# Tuning an antibody against a bacterial DUF4242 protein

The target is a bacterial DUF4242 domain-containing protein, or possibly one domain of it: MPKFLTFHCEPEKTWEKLEEAYKQLAKETTAVWIRTYYQREKGRRICEWDAPSEESIIVIFKRMCITWEEILSVEEILPMRWR

The starting binder is an antibody Fv: VH: QVQLPESGPRLVKPSETLSLTCSVSGESISKGYYLLTWIRQHPGKGLEWIGNIFSSGKAYYSPSLKTRLTISIDTSKNQFYLRLNSATAADTAVYYCARDPVGGKGGGNPIFGIDVWGQGTTVTVSS VL: DIVMTQSPLSLPVTPGEPASISCRSSQSLLNANSNNNLDWYLQKPGQSPQLLIYLASKRFSGVPDRFSGSGSGTYFTLKISRVEAEDVGVYYCMQWIQLPYTFGQGTKVEIK

The predicted pose of the binder on its target:
Amino acid sequence: MPKFLTFHCEPEKTWEKLEEAYKQLAKETTAVWIRTYYQREKGRRICEWDAPSEESIIVIFKRMCITWEEILSVEEILPMRWR
Amino acid sequence: QVQLPESGPRLVKPSETLSLTCSVSGESISKGYYLLTWIRQHPGKGLEWIGNIFSSGKAYYSPSLKTRLTISIDTSKNQFYLRLNSATAADTAVYYCARDPVGGKGGGNPIFGIDVWGQGTTVTVSS
Amino acid sequence: DIVMTQSPLSLPVTPGEPASISCRSSQSLLNANSNNNLDWYLQKPGQSPQLLIYLASKRFSGVPDRFSGSGSGTYFTLKISRVEAEDVGVYYCMQWIQLPYTFGQGTKVEIK
């Protein structure tokens, strides 16, 4: 399944509101949220997804009223390939 | 100011294909901030969402129409299209094109279901 | 599909008096950000629908403050504090929490 990174900047959003959104994102089956890297100081997040398309993520964001700055289609490069 | 005029034949014979065009003006549909949408209104009845399309060509269809329905887009003409095969009298309706904001880079929050509607075009399916 | 049920289906009103329209959904419309994905539209005679209220309670740009929306989850209300002649038409609620989007049957508001 193709891999995507989604980029968010929401400095005003509290952890409690983020946690509620994550509980819902974890239940999505059409696009699968894998993990998020969170820079708490600036309210920046990078979310990793396995999804059939960028559009499948965008429709989830629409339903949840989630804003996003960018969505990138990516390939994963792991050091285990050379160990 | 965005406008979404619909066009196409007013009369379609049963079993033939219903074909409509939405000509978008006031913005480029290639931006990808919106799902471009078809909605219809049956005589004396309510509104029915029938499908939408991203500027990439990815479309979503109402399950009730999915087997007969194709939505397509031509970003170079700033148009998107509806084709509904095997028309019946039940397809007689006013057809609207509409805008579904999805947010993203430069697009703001996705906080509306539908924010702009076309003027509507009446299609009658009759012998 | 989420079924949207409006009441009443016909609402004759006297100008200057309040009006109230309800909308029930077969499933919750509450999203993870504590908003309800429920819009209200007005279709004036001879016109296409126009957005009045979004996220259950927020007025769209240019909509007079006599219109207000409320409710959460599965039950929603549109109120007009003092009906004016220009408010006649058919009012629709619509959910957009999932595809396909679905509408209520409509409430026809007319002057009696």

The heavy chain (HC) and light chain (LC) are each numbered sequentially. The site centres on a helical stretch of the target carrying Glu55, Ile58, Val59, Lys62, Arg63 and Met64, and on the loop from Cys65 to Trp68. At the start, HC loops cover Glu55 through Lys62, where HC Asp100 forms a salt bridge. LC loops meet the end of that helix and reach across to target Ala21 and Gln24.

Nothing here is measured: all structures and outcomes are computed predictions. Each mutant is built on, and compared with, the best design so far, called the baseline.

## 1. HC lysine 58 to isoleucine, LC leucine 99 to aspartate

HC Lys58, in CDR-H2, packs against target Glu55. LC Leu99, in CDR-L3, makes no lasting contact. With both substitutions, the predicted grip on the target tightens, and this mutant becomes the baseline.

Ile58 still rests on Glu55, while Asp99 forms a salt bridge with target Arg63. Giving an idle position a complementary charge is a plausible source of the gain, though the two changes arrive together.

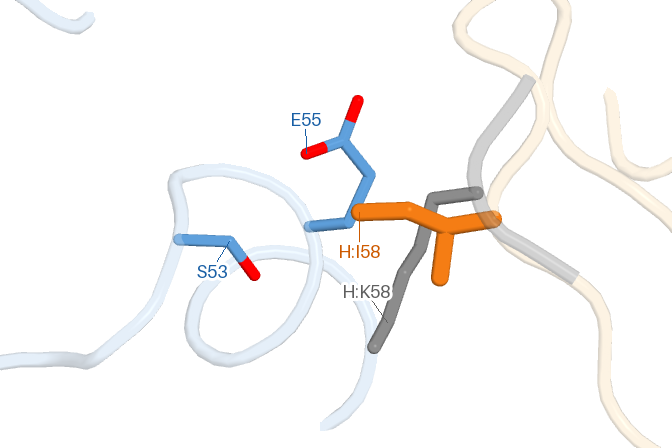
HC lysine 58 to isoleucine beside target Ser53 and Glu55, with the old side chain gray, the new one orange and target residues blue. Only one of the repeated predictions is pictured each time, with dashes for its possible hydrogen bonds; the discussion ignores those that don't recur across predictions.

## 2. LC alanine 32 to tryptophan

LC Ala32, in CDR-L1, lies against target Gln24. The model reports impaired binding for the tryptophan, so the baseline stays.

The indole touches target Lys13, Lys17, Leu18, Ala21, Met64 and Ile66, but Gln24 is no longer a partner. More contact need not mean a better fit: making room for so large a ring may disturb how the loop sits.

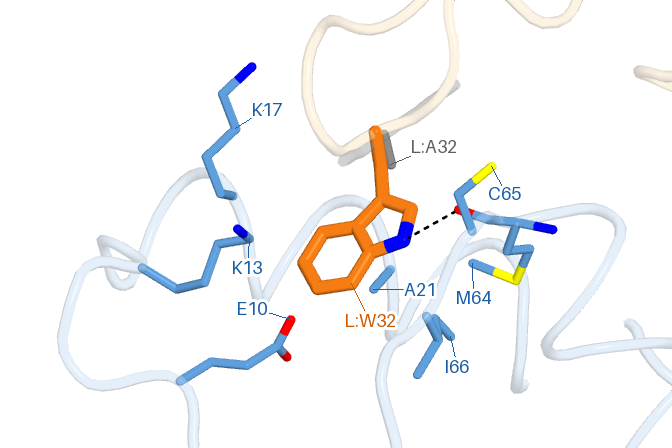
LC alanine 32 to tryptophan, with the old binder laid onto the new pose, near target Glu10, Lys13, Lys17, Ala21, Met64, Cys65 and Ile66.

## 3. HC phenylalanine 112 to leucine, LC asparagine 37 to glutamate

HC Phe112, in CDR-H3, packs against target Cys65. LC Asn37, in CDR-L1, hydrogen-bonds to the backbone of target Arg63. Once both substitutions are in, affinity is predicted to be much lower, and the pair is dropped.

Both new side chains touch Cys65, but the backbone bond is gone. Asparagine can donate a hydrogen bond to a carbonyl and charged glutamate cannot, which may explain part of the loss.

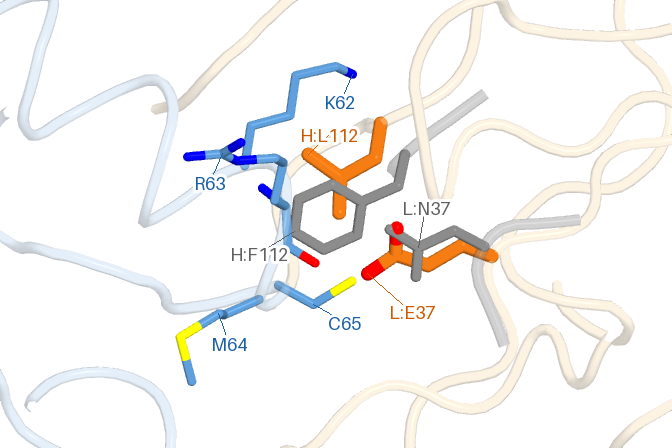
LC asparagine 37 to glutamate and HC phenylalanine 112 to leucine, with target Lys62, Arg63, Met64 and Cys65.

## 4. HC isoleucine 58 to lysine, HC glycine 104 to serine

HC Ile58 sits against target Glu55, and HC Gly104, in CDR-H3, makes a backbone-to-backbone hydrogen bond with target Trp68. Predicted affinity comes out about level, leaving the baseline in place.

The restored lysine packs on Glu55, and Ser104 trades the hydrogen bond for simple contact with Trp68. Unless the two effects cancel, position 58 matters little, which points toward LC Asp99 as the useful half of mutant 1.

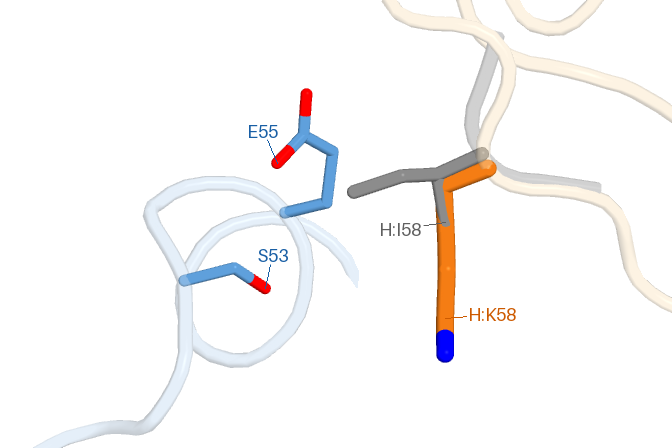
HC isoleucine 58 to lysine, with target Ser53 and Glu55.

## 5. HC valine 102 to threonine

HC Val102, in CDR-H3, packs against target Ile58 and Lys62. Threonine tightens the modelled grip and joins HC Ile58 and LC Asp99 in the new baseline.

Thr102 keeps only the Ile58 contact, but HC Gly103 and Lys105 gain backbone hydrogen bonds with target Trp68, and LC Trp96 touches target Cys65. Threonine has valine's branched shape with a hydroxyl in place of one methyl. That polarity may help the loop settle alongside the target's backbone.

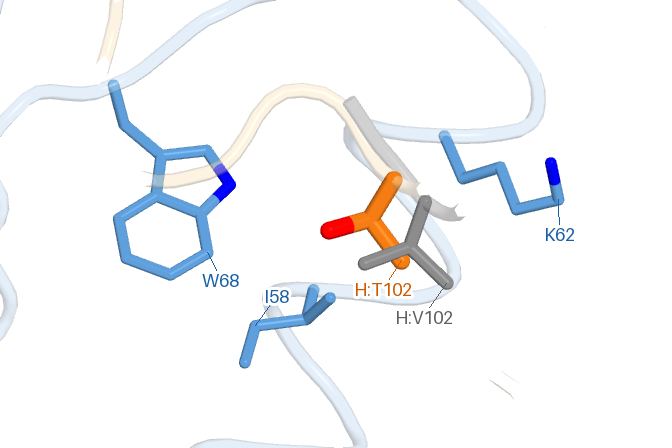
HC valine 102 to threonine, with target Ile58, Lys62 and Trp68.

## 6. HC tyrosine 33 to histidine, LC tryptophan 96 to phenylalanine

HC Tyr33, in CDR-H1, touches target Ile58 and Trp68. LC Trp96, in CDR-L3, touches target Lys62 and Cys65. The model finds binding essentially unaltered, and neither substitution is kept.

Each smaller ring holds one partner: His33 keeps Trp68, and Phe96 keeps Cys65. LC Asn31 and Asn33 gain hydrogen bonds to the backbone of target Met64 and Cys65, respectively, perhaps offsetting the lost packing.

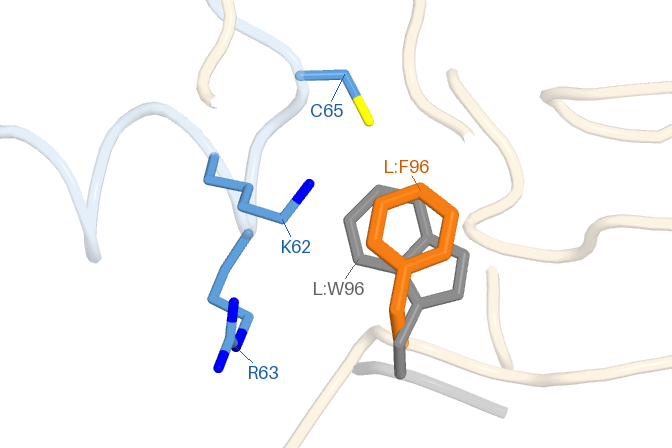
LC tryptophan 96 to phenylalanine, with target Lys62, Arg63 and Cys65.

## 7. LC leucine 55 to phenylalanine, LC isoleucine 97 to valine

LC Leu55, in CDR-L2, packs against target Cys65, while LC Ile97 only grazes target Arg63. With these two in the sequence, expected affinity falls sharply, so the baseline holds.

The new residues have the same partners as the old, so the contacts do not explain the drop. Crowding near Cys65 or altered support for CDR-L3 are both possible.

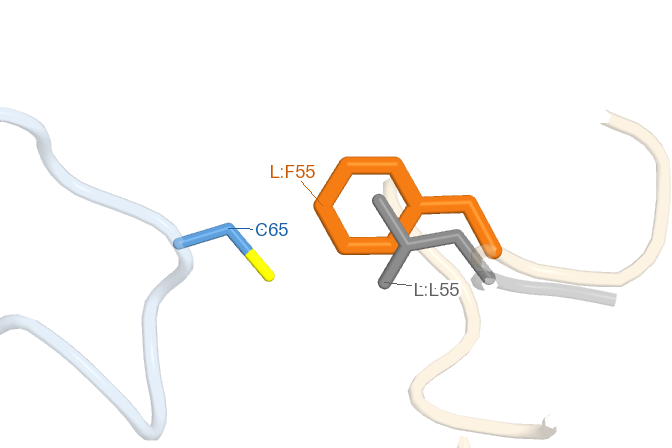
LC leucine 55 to phenylalanine beside target Cys65.

## 8. HC proline 101 to glycine, LC alanine 32 to glycine

HC Pro101 hydrogen-bonds through its backbone to target Lys62, and LC Ala32 rests on target Gln24. The double glycine mutant is predicted to be on a par with the baseline and is set aside.

Gly101 preserves the bond, which needs no side chain. Gly32 only brushes the target, while LC Ser34 gains a hydrogen bond to target Glu20 and HC Thr102 gains one to target Trp68. These may balance the cost of floppier loops.

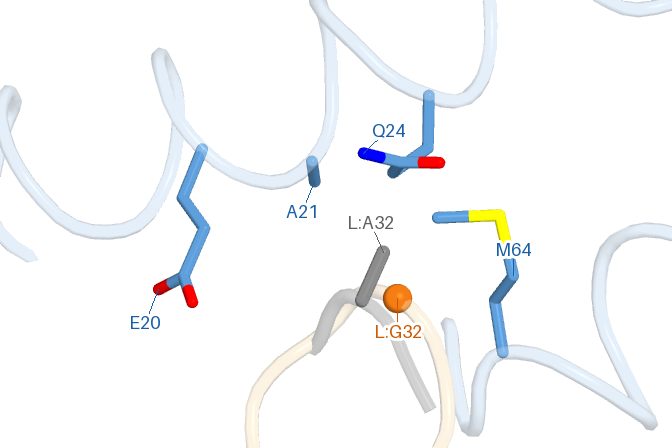
LC alanine 32 to glycine, with target Glu20, Ala21, Gln24 and Met64.

## 9. LC tryptophan 96 to phenylalanine

LC Trp96, which lies against target Lys62 and Cys65, now changes alone. The predicted grip neither tightens nor loosens appreciably, and tryptophan stays.

Phe96 reaches both partners. LC Asn31 again gains a bond to the target Met64 backbone, while HC Leu35 loses touch with Lys62. A single aromatic ring seems sufficient here.

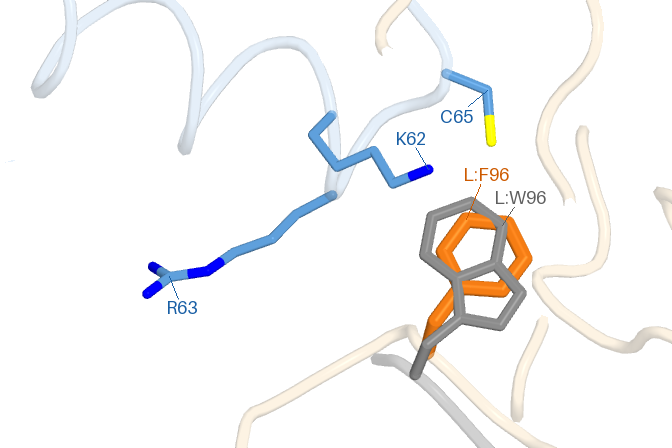
LC tryptophan 96 to phenylalanine, shown against target Lys62, Arg63 and Cys65.

## 10. HC proline 110 to phenylalanine

HC Pro110, in CDR-H3, packs against target Thr67. Modelled binding is about the same with phenylalanine, so the baseline keeps proline.

Phe110 also touches Thr67, and LC Asn33 adds a hydrogen bond to the target Cys65 backbone. The larger ring finds no new partner, suggesting that this spot has room for bulk but little use for it.

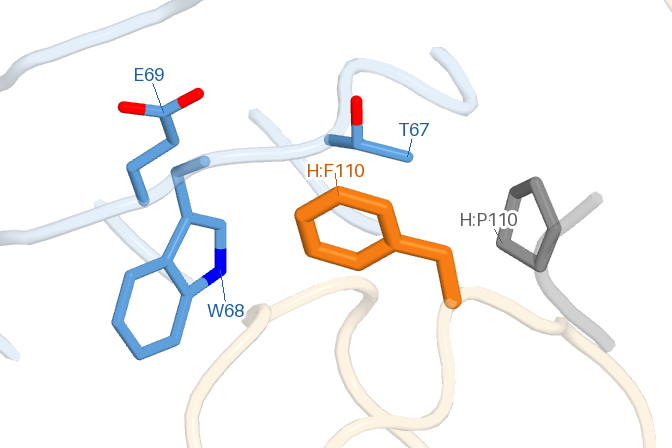
HC proline 110 to phenylalanine, with target Thr67, Trp68 and Glu69.

## 11. HC phenylalanine 112 to leucine

HC Phe112 packs against target Cys65 and Thr67 in the current baseline. With leucine as the only change, affinity is expected to be lower, and the mutant is discarded.

Leu112 makes a backbone hydrogen bond to target Lys62 but loses that packing. LC Leu55 and Trp96 also lose Cys65, so phenylalanine probably helps organize a cluster spanning both chains. The loss is milder than in mutant 3, hinting that LC Glu37 added harm there.

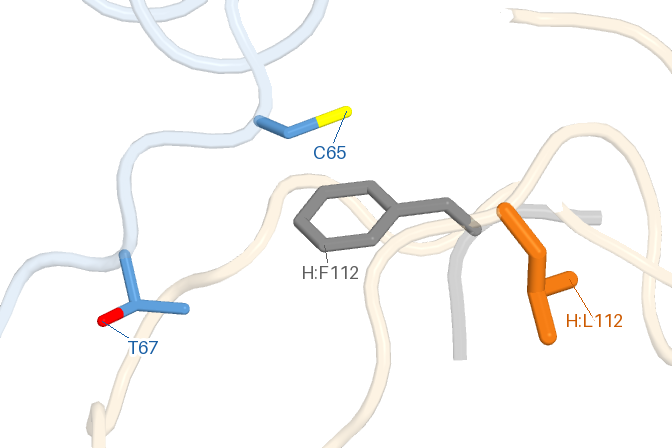
HC phenylalanine 112 to leucine, with target Cys65 and Thr67.

## 12. HC phenylalanine 54 to histidine

HC Phe54, in CDR-H2, covers target Glu55, Ile58 and Val59. Histidine brings a large loss of predicted affinity and is not carried forward.

His54 still touches Glu55 and Ile58 but misses Val59, and HC Ser56 loses its hydrogen bond to Glu55. A smaller, polar ring is probably a poor cover for this hydrophobic patch of helix.

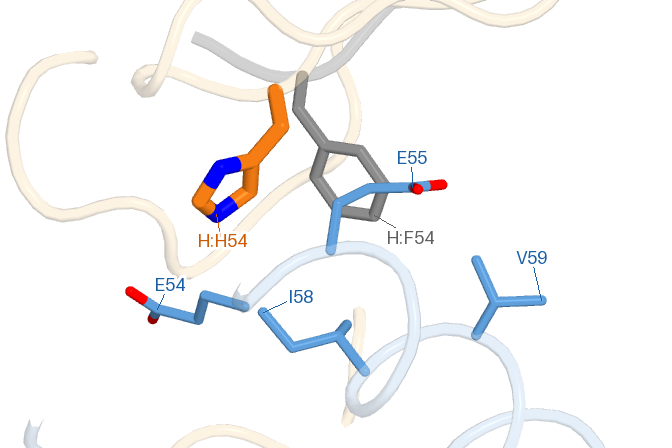
HC phenylalanine 54 to histidine, with target Glu54, Glu55, Ile58 and Val59.

## 13. HC tyrosine 33 to histidine, HC tyrosine 60 to arginine

HC Tyr33 contacts target Ile58 and Trp68, and HC Tyr60, in CDR-H2, contacts target Val59. The computed grip loosens, so both tyrosines remain.

Arg60 still reaches Val59, but His33 has no stable contact, and HC Gly103 loses its bond to Trp68. His33 was tolerated in mutant 6, which casts suspicion on placing a charge beside Val59. Its own contacts differ here, however, so either substitution could contribute.

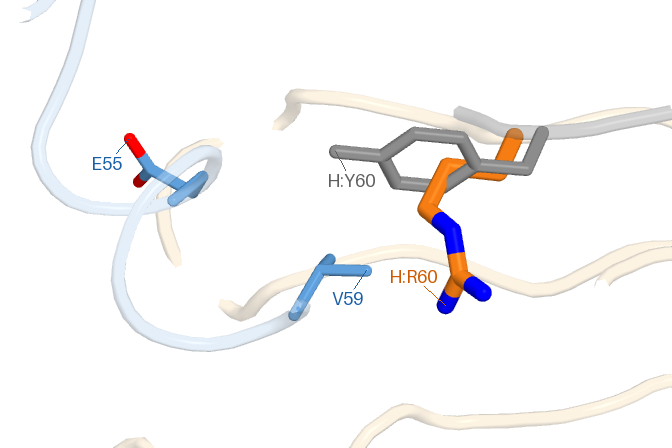
HC tyrosine 60 to arginine, with target Glu55 and Val59.

## 14. LC asparagine 37 to glutamate, LC isoleucine 97 to tyrosine

LC Asn37 bonds to the backbone of target Arg63, a residue that LC Ile97 only skims. The model shows severely impaired binding, and the baseline stands.

As in mutant 3, Glu37 gives up the hydrogen bond and touches target Cys65. LC Leu55 loses Cys65, and Tyr97 makes no more contact than isoleucine did. The repeated pattern implicates Glu37, although position 97 also changed in the much weaker prediction for mutant 7.

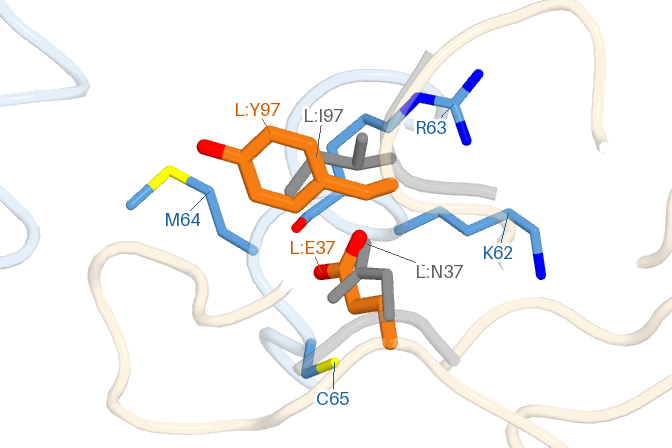
LC asparagine 37 to glutamate and LC isoleucine 97 to tyrosine, with target Lys62, Arg63, Met64 and Cys65.

## 15. HC phenylalanine 112 to tyrosine

HC Phe112 rests on target Cys65 and Thr67, and tyrosine adds one hydroxyl to its ring. Once that is in place, predicted affinity is lower, so phenylalanine stays.

Like leucine, Tyr112 bonds to target Lys62 through its backbone but loses the packing. LC Leu55 parts from Cys65, HC Leu35 from Lys62, and HC Lys105 from target Trp68. The position seems to need phenylalanine's particular shape and nonpolar tip.

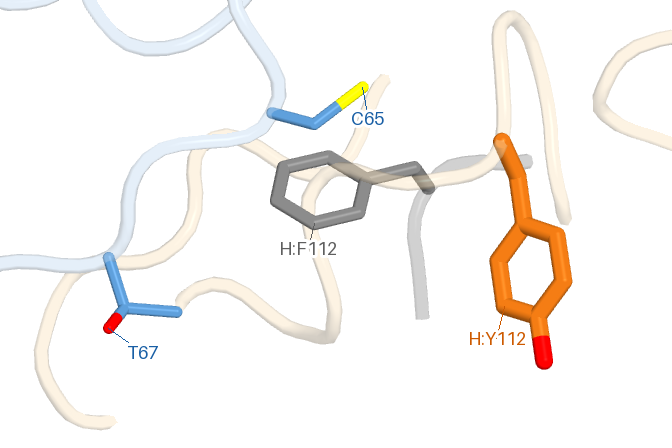
HC phenylalanine 112 to tyrosine, with target Cys65 and Thr67.

## 16. HC tyrosine 33 to glutamine

HC Tyr33 spans target Ile58 and Trp68. Glutamine gives a loss of predicted affinity, and the baseline is unchanged.

Gln33 holds no lasting contact, and LC Trp96 loses target Cys65. A flexible amide probably cannot replace a flat ring here. That fits the histidine mutants, where predicted binding held only when the ring still touched Trp68.

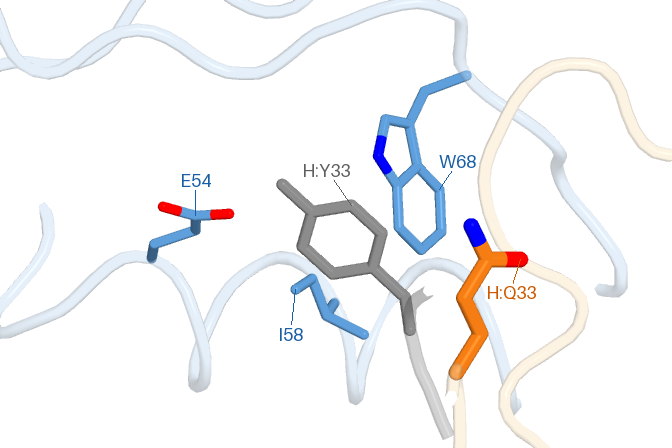
HC tyrosine 33 to glutamine, with target Glu54, Ile58 and Trp68.

## The best design and what the target wants

The best design overall is mutant 5: VH: QVQLPESGPRLVKPSETLSLTCSVSGESISKGYYLLTWIRQHPGKGLEWIGNIFSSGIAYYSPSLKTRLTISIDTSKNQFYLRLNSATAADTAVYYCARDPTGGKGGGNPIFGIDVWGQGTTVTVSS VL: DIVMTQSPLSLPVTPGEPASISCRSSQSLLNANSNNNLDWYLQKPGQSPQLLIYLASKRFSGVPDRFSGSGSGTYFTLKISRVEAEDVGVYYCMQWIQDPYTFGQGTKVEIK

It carries HC lysine 58 to isoleucine, HC valine 102 to threonine and LC leucine 99 to aspartate. It is predicted to bind far better than the start, with a confidently modelled interface.

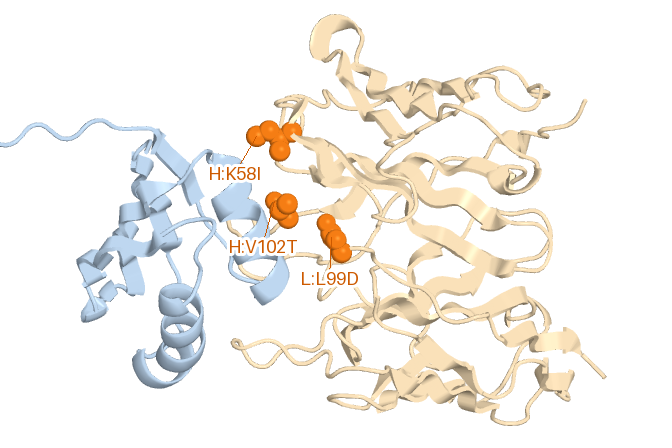
The final complex, with the target pale blue, the binder pale orange and side chains that differ from the start as orange spheres.

The predictions favor aromatic cover for target Ile58, Val59 and Trp68, supplied by HC Phe54, Tyr33 and probably Tyr60. Around target Cys65 they favor phenylalanine at HC 112, with LC Leu55 and either tryptophan or phenylalanine at LC 96.

The favored design answers target Lys62 and Arg63 with HC Asp100 and LC Asp99, and offers the Arg63 backbone an amide from LC Asn37. Threonine is preferred over valine at HC 102, apparently helping CDR-H3 pair with the Trp68 backbone. HC 58, 101 and 110 look more forgiving.

The predictions argue against tryptophan at LC 32, histidine at HC 54, glutamine at HC 33, and leucine or tyrosine at HC 112. Arginine at HC 60, glutamate at LC 37 and changes at LC 55 or 97 also look best avoided, though each appears only alongside another substitution.